# Binder mutations at a Puccinia cutinase interface

Target, cutinase from Puccinia: MAYTSMAKDIISVVPGGVLHDIVYSSSAEYMRTPKEGAQSGLKYLKEQVKNCPKMVFVLMGYSKGAMVVTQILASKELPAGKVVAVVLFGNPYYQAGLPQNKCSAKTGKGIATNNAMMVAAPQVYVPLIWDCCNTGDMICFGGTNMGPHLQYGSKKDDAKTFIISKLKPALAKGKSGGRKDTSK

Starting binder: MEFLKSFIHKNKNGKELEYRLYFYPNFGYWVAYYKDDGSLKMVPYDTERQEDGSKILTPLQDFEDMEIKIQ

This is the structural model for those sequences.
């Protein structure tokens, strides 16, 4: 997923943002490494808020990165009011029928929706989330073909439109420039 | 996608089924089998690397009591 092109397009419309990548293990381990990624991302967010209290954040996550982002949102350590938009692709926590859901999947559920793994974003973030799952995706839908999971590039324009729709009003409230936080 | 091996396992209903282990680069290990209606099911597995370099694979979902060890 090429977040750099999305970030450049958004910065051209809403200047002052920077892109930050959260580093975590890309292994097929799903129980521990998303938590480590979330802790790293939270540390970065808290440091940025301390250095610039008016900063706002856009969070983007693909596949295991969507687990990282969701765990950041669910953390009690996340400063309130700082995350203004969230975009998720191929989310292992995806559940059909939720109001934040986008793209083609109208049924199905992600690989991490069992009781032992499931993490949900707090309800306050639901209006800020664009959670995109393609029908047939092995990760977010319960499909049998990896192909749909590799094809979120065509959704970038819709995701950018959503981000801008949330970012512009948030910045108009007198907040300083935004930052983007990504993981994969 | 790499096919790694297949094996027979008696499921919780007492029926012997063939299960196939696959590896998807960046997306990990998956076990495939056919349900009674002929449809394909894919189950994601978690990986725990051992000190000797081998791996223990356990299902990420409630499915079967079916741990897999590979080198």
């Amino acid at each position: 997923m090429a977040y750099t092109s999305m970030a450049k397009d958004i910065i051209s419309v809403v200047p002052g943002g920077v892109l930050h990548d959260i580093v975590y293990s890309s292994s097929a381990e799903y129980m521990r490494t998303p938590k480590e990624g979330a802790q790293s991302g939270l540390k970065y967010l808290k440091e940025q808020v301390k250095n610039c209290p008016k900063m706002v954040f856009v969070l983007m996550g693909y596949s295991k990165g969507a687990m990282v982002v969701t765990q950041i949102l669910a953390s009690k350590e996340l400063p309130a009011g700082k995350v203004v938009a969230v975009v998720l692709f191929g989310n292992p926590y995806y559940q059909a029928g939720l109001p934040q859901n986008k793209c083609s999947a109208k049924t199905g559920k992600g690989i991490a929706t069992n009781n032992a793994m499931m993490v949900a974003a707090p309800q306050v973030y639901v209006p800020l989330i664009w959670d995109c799952c393609n029908t047939g995706d092995m990760i977010c839908f319960g499909g049998t073909n990896m192909g749909p999971h590799l094809q979120y590039g065509s959704k970038k324009d819709d995701a950018k439109t959503f981000i801008i729709s949330k970012l512009k009003p948030a910045l108009a409230k007198g907040k300083s420039g935004g930052r983007k936080d990504t993981s994969k | 996608m790499e096919f790694l091996k297949s094996f027979i396992h008696k499921n919780k209903n007492g029926k012997e089924l063939e299960y196939r282990l696959y590896f998807y680069p960046n997306f990990g290990y998956w076990v495939a089998y056919y349900k009674d209606d002929g449809s394909l099911k894919m189950v994601p597995y978690d990986t725990e690397r051992q000190e000797d370099g081998s791996k223990i694979l356990t299902p990420l979902q409630d499915f079967e009591d079916m741990e897999i060890k590979i080198q």

All complexes described here were modeled, so every binding outcome is a prediction rather than a measurement.

## The binder's sheet

The first variant combined W30→F and T47→M. Binder W30 had rested against target I111, M138 and I139, while T47 grazed target A28 and E29. Following these mutations, the target was predicted to be bound better, and the variant became the current lead. F30 kept only M138, but M47 packed against target A28 and E29. Binder Y29 also reached target A28, and binder D46 met target M31 and lost its like-charge encounter with target E29. That relief may have helped, although neither mutation was isolated.

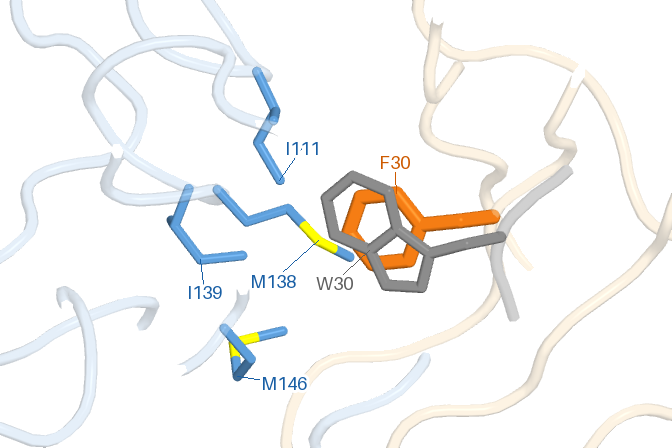
W30→F near target I111, M138, I139 and M146, with the old side chain gray, the new one orange and target residues blue. Here and below, any dashes link polar atoms that lie close in one sampled model; the text goes by what most predictions agree on, which may be fewer bonds.

Y24→M replaced a strand 2 ring that lay against target M138 and M146. The mutation was expected to make binding far weaker. No reliable pose emerged, suggesting that a flexible methionine could not substitute for the ring in this background.

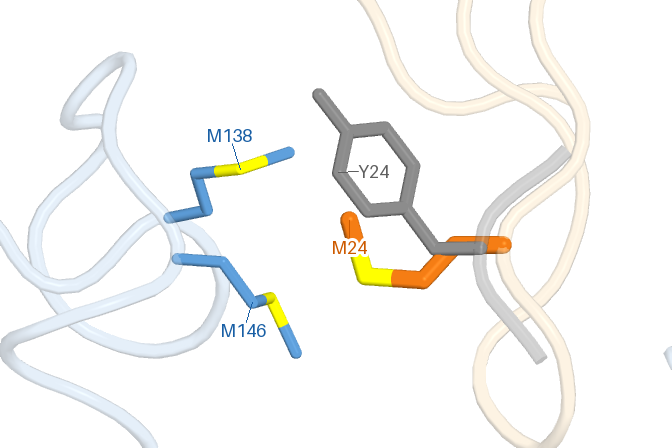
Y24→M beside target M138 and M146.

F30→Q and L60→N were introduced together. F30 had touched target M138, while loop residue L60 packed on target Y30, M31 and M117 and hydrogen-bonded to the backbone or side chain of target N114 through its own backbone. The predicted outcome was a large loss. The binder could not be placed with confidence, perhaps because polar amides suited these hydrophobic contacts poorly.

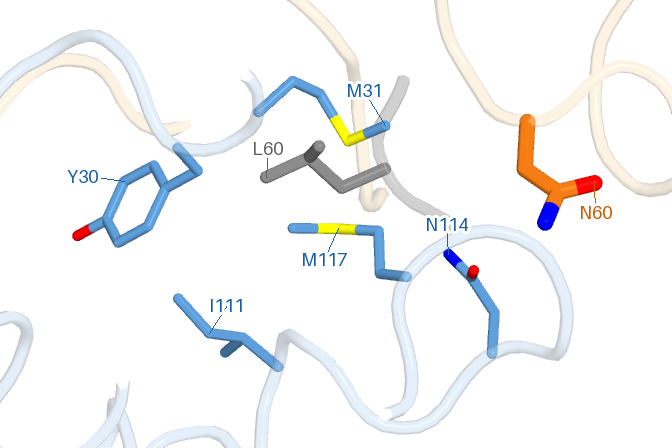
L60→N, laid onto the earlier design's pose, near target Y30, M31, N114 and M117.

G28→K and M42→H altered a glycine that skimmed target A28 and Y30 and a methionine lying on target M138 and T144. According to the prediction, this variant bound far worse than the current lead. Its pose was uncertain. Crowding by lysine or the loss of methionine's pliable nonpolar surface could have been responsible.

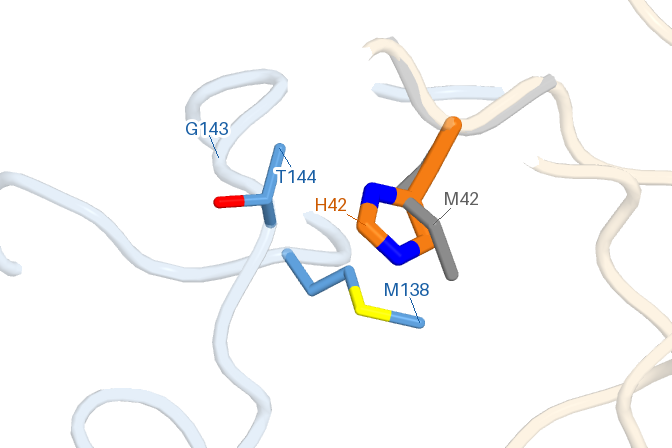
M42→H, laid onto the earlier design's pose, near target M138, G143 and T144.

D46→W replaced an aspartate that hydrogen-bonded to the backbone of target Y30 and packed against target Y30 and M31. Modeled binding was far poorer, with no dependable pose. The bulky indole probably could not reproduce the small polar group's hydrogen bond.

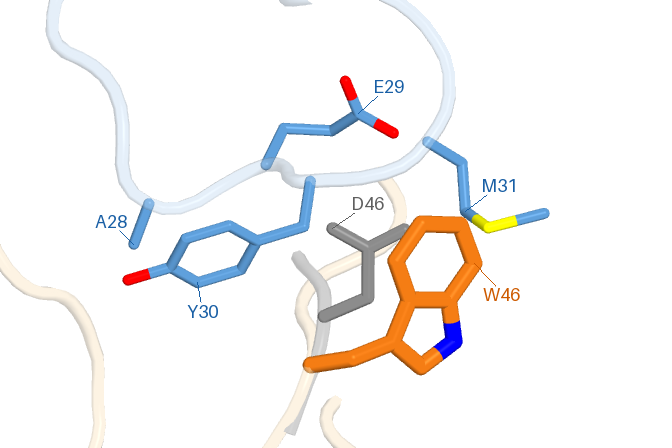
D46→W beside target A28, E29, Y30 and M31.

## Strand 3 and the surrounding contacts

F27→L changed a residue that contacted target Y62, M146, H149 and L150 and bonded to target Y30 through its backbone. The mutation was predicted to weaken binding. L27 retained the hydrogen bond, M146 and H149 and gained target I139, but lost Y62 and L150, while binder M42 lost target M138. Leucine apparently filled this site less completely than the ring.

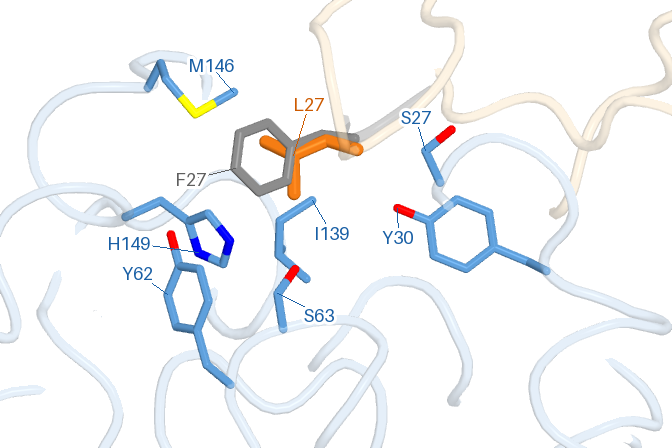
F27→L among target Y30, Y62, I139, M146 and H149.

F30→A and L60→T shortened the side chain on target M138 and the one on target Y30, M31 and M117. The computed result was a large loss of target engagement. No pose was trustworthy, plausibly because too much nonpolar surface had been removed.

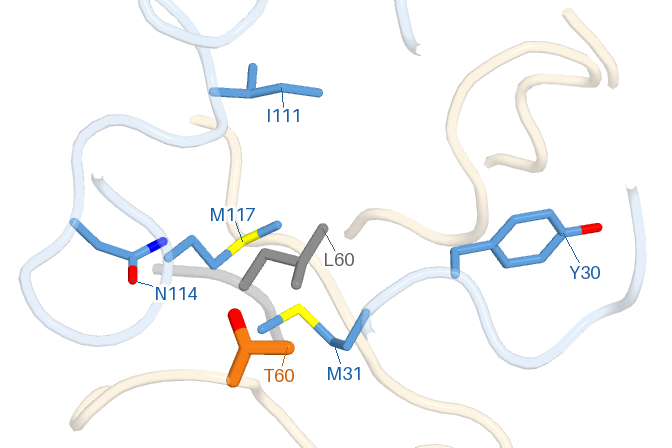
L60→T near target Y30, M31, N114 and M117.

Another variant carried F23→W, M42→Y, D46→L and L60→Q. F23 had brushed target A28, M42 had covered target M138 and T144, and D46 and L60 had both engaged target Y30 and M31. It was predicted to bind far worse than the current lead, and its placement was unresolved. Leucine could not supply the side-chain hydrogen bond at 46, but any of the mutations may have contributed.

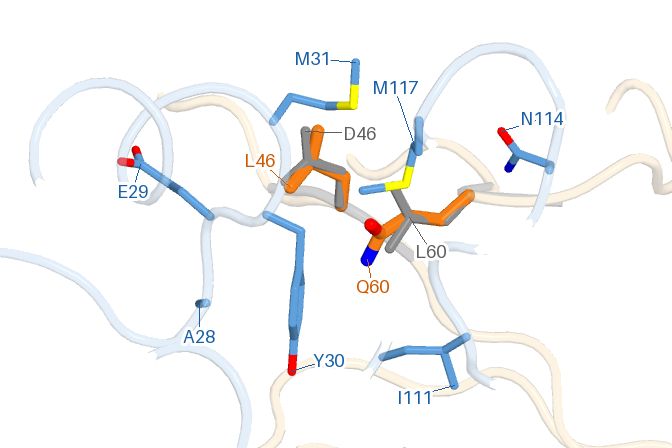
L60→Q and D46→L, laid onto the earlier design's pose, near target Y30, M31, N114 and M117.

F30→L alone changed the residue resting on target M138. Following this mutation, the target was expected to be bound less well. The pose became uncertain, suggesting that hydrophobicity alone was insufficient and that a flat ring fitted better.

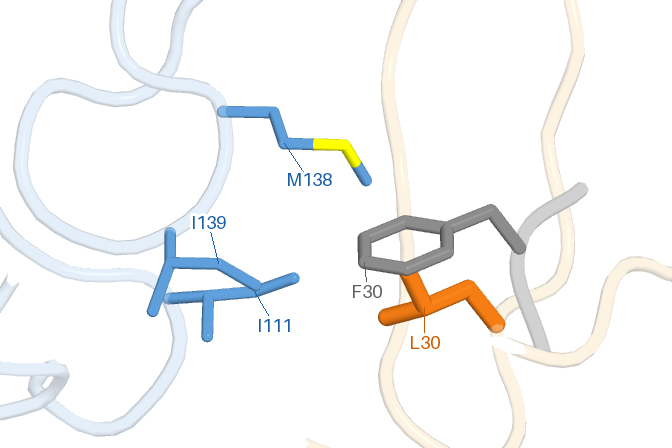
F30→L near target I111, M138 and I139.

F30→H was paired with E48→Q, at a glutamate in marginal contact with target E29. The pair was predicted to make binding far weaker and yielded no credible pose. Histidine's ring may have been too polar for target M138, although E48→Q was not tested separately.

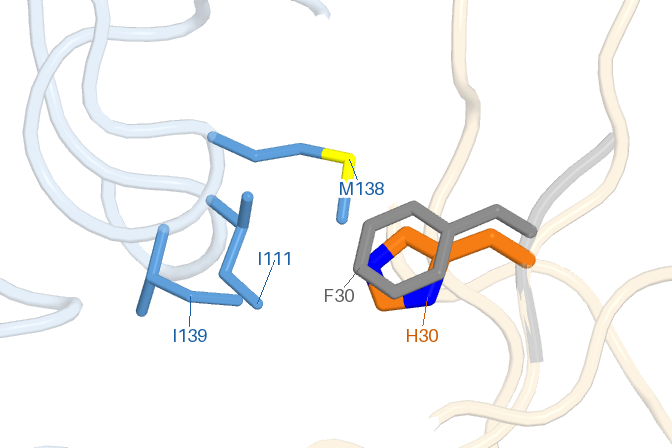
F30→H near target I111, M138 and I139.

F23→V, F30→R, L40→G and P44→L changed residues that touched target A28 (lightly), M138, T144 and I111, respectively. The modeled outcome was a large loss, without a settled pose. A charge facing hydrophobic residues and the removal of the L40 side chain were both plausible causes.

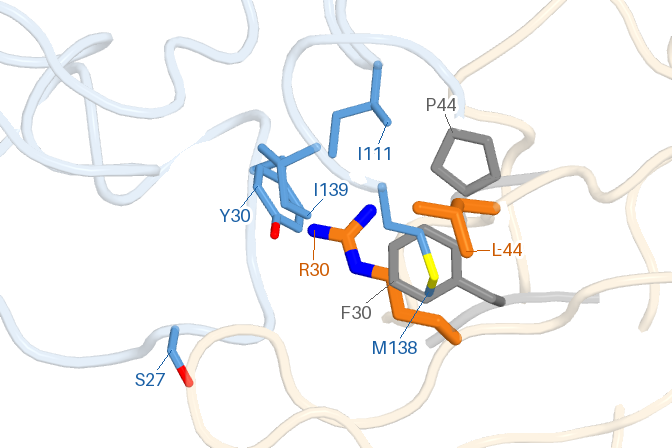
F30→R and P44→L, laid onto the earlier design's pose, near target I111, M138 and I139.

## The target loop from A28 to M31

D46→N neutralized the aspartate that bonded to the target Y30 backbone and packed on target Y30 and M31. According to the prediction, this variant bound better, and it became the current lead. N46 kept the hydrogen bond without the packing. Removing a negative charge near target E29 probably helped, even though binder E48 now approached E29 and binder M47 lost contact with it.

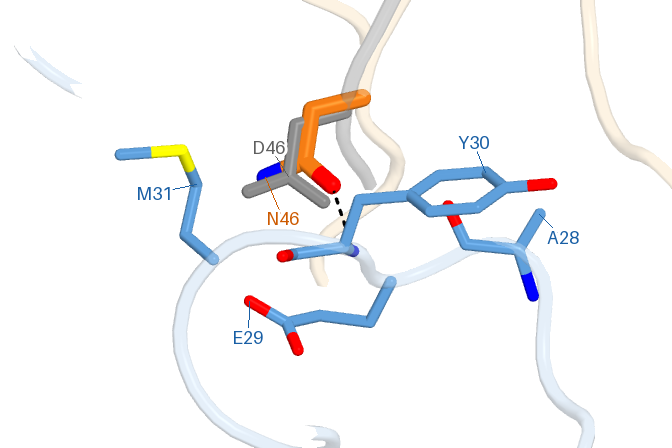
D46→N beside target A28, E29, Y30 and M31.

N46→D and L60→I changed the asparagine bonded to target Y30 and the leucine that now contacted target Y30, N114 and M117. Predicted binding was far worse. Both new residues kept those contacts, but binder M47 lost its backbone hydrogen bond with target A28, and binder E48 moved away from target E29. The restored charge probably contributed, and isoleucine's branching near the backbone may have added strain.

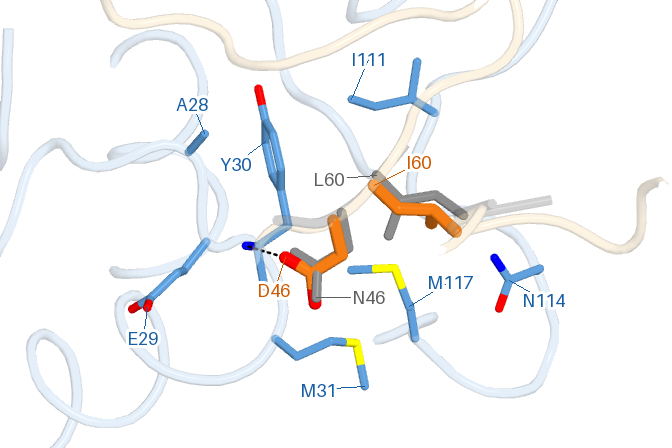
L60→I and N46→D near target A28, E29, Y30, N114 and M117.

G28→A added a methyl group where glycine had only grazed target A28 and Y30. The mutation was expected to tighten binding, and this variant became the current lead. Binder A28 packed against target Y30, probably filling a small gap, and may also have stiffened the strand.

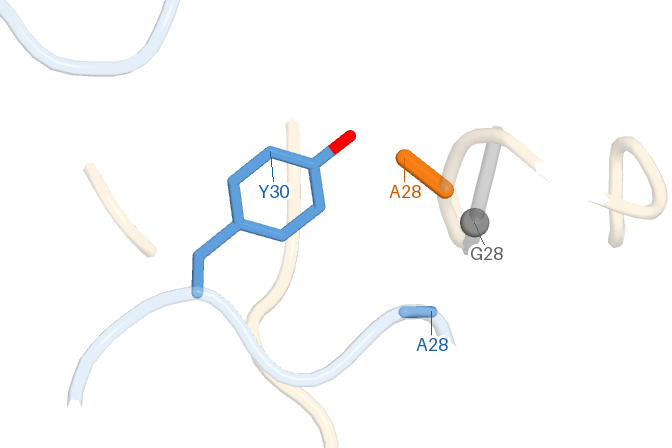
G28→A beside target A28 and Y30.

## Strand 2 and target M146

N13→K, L17→I, Y22→V and Y24→M were made together. Only Y24, against target M138 and M146, had steadily contacted the target. The predicted outcome was an improvement, and the set was carried into the current lead. K13, I17 and V22 remained without steady contacts, whereas M24 reached target M138, I139, M146 and H149. Binder M1 joined target M138 and M146, and binder P25 met M146 as binder F27 left it. Because Y24→M alone had been strongly unfavorable, its fit probably depended on the accompanying mutations or on the intervening changes at 28 and 46.

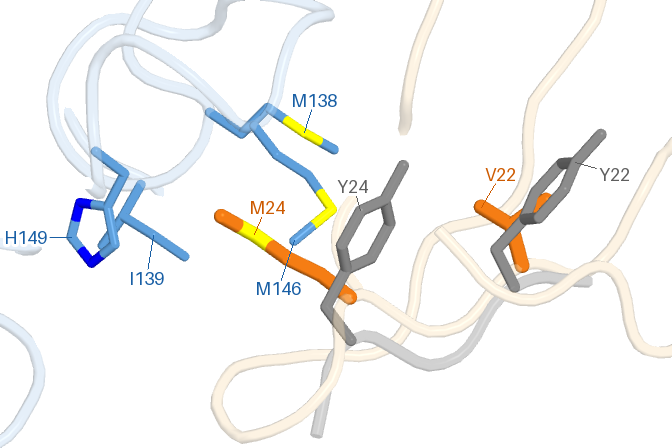
Y24→M and Y22→V near target M138, I139, M146 and H149.

F23→K, M24→Y, N46→D and M47→S formed the next variant. F23 had brushed target A28, M24 had occupied the patch around target M146, N46 had bonded to target Y30, and M47 had both packed on target A28 and paired with its backbone. The variant was predicted to bind far worse than the current lead. K23 made no steady contact, Y24 lost target I139 and H149, and binder M1 and P25 disengaged. S47 and binder R49 gained hydrogen bonds to target A28 and E29, respectively, while D46 and binder F27 recovered some packing. These gains apparently did not offset the disrupted hydrophobic cluster and the restored charge.

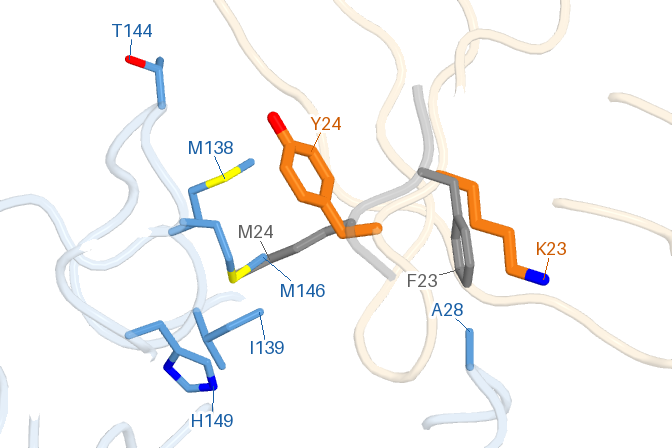
M24→Y and F23→K near target A28, M138, I139, M146 and H149.

## Interface requirements

The best design carried N13→K, L17→I, Y22→V, Y24→M, G28→A, W30→F, D46→N and T47→M. It had a confidently modeled interface and was predicted to bind far better than the starting binder.

Final binder: MEFLKSFIHKNKKGKEIEYRLVFMPNFAYFVAYYKDDGSLKMVPYNMERQEDGSKILTPLQDFEDMEIKIQ

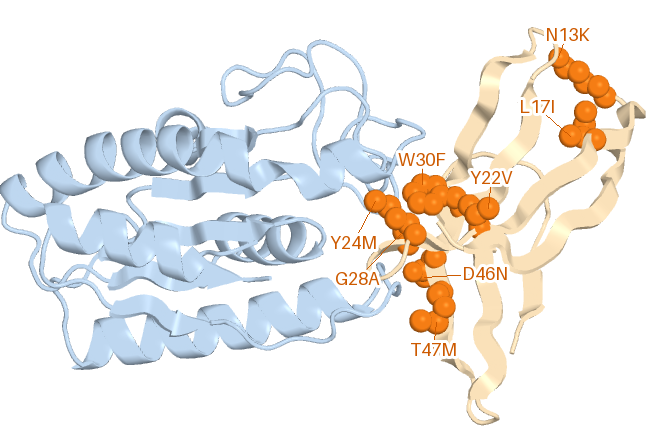
The final complex, with the target pale blue, the binder pale orange and side chains that differ from the start as orange spheres.

The predictions favored nonpolar coverage of target I111, M138, I139, M146, H149 and L150. Phenylalanine outperformed leucine at binder positions 27 and 30, and methionine suited position 24 only in the later background, alongside binder M1 and P25. Binder L40 and M42 covered target T144, P44 met target I111, and L60 engaged target N114 and M117. Every variant altering these four fared far worse, though none changed them in isolation.

Along the target loop from A28 to M31, the predictions favored a small alanine at binder position 28, a neutral hydrogen-bonding asparagine at 46, and preserved backbone hydrogen bonds from F27 and M47. They disfavored a bulky or negatively charged residue at 46, and variants that put small or polar side chains at the hydrophobic positions 30 and 60.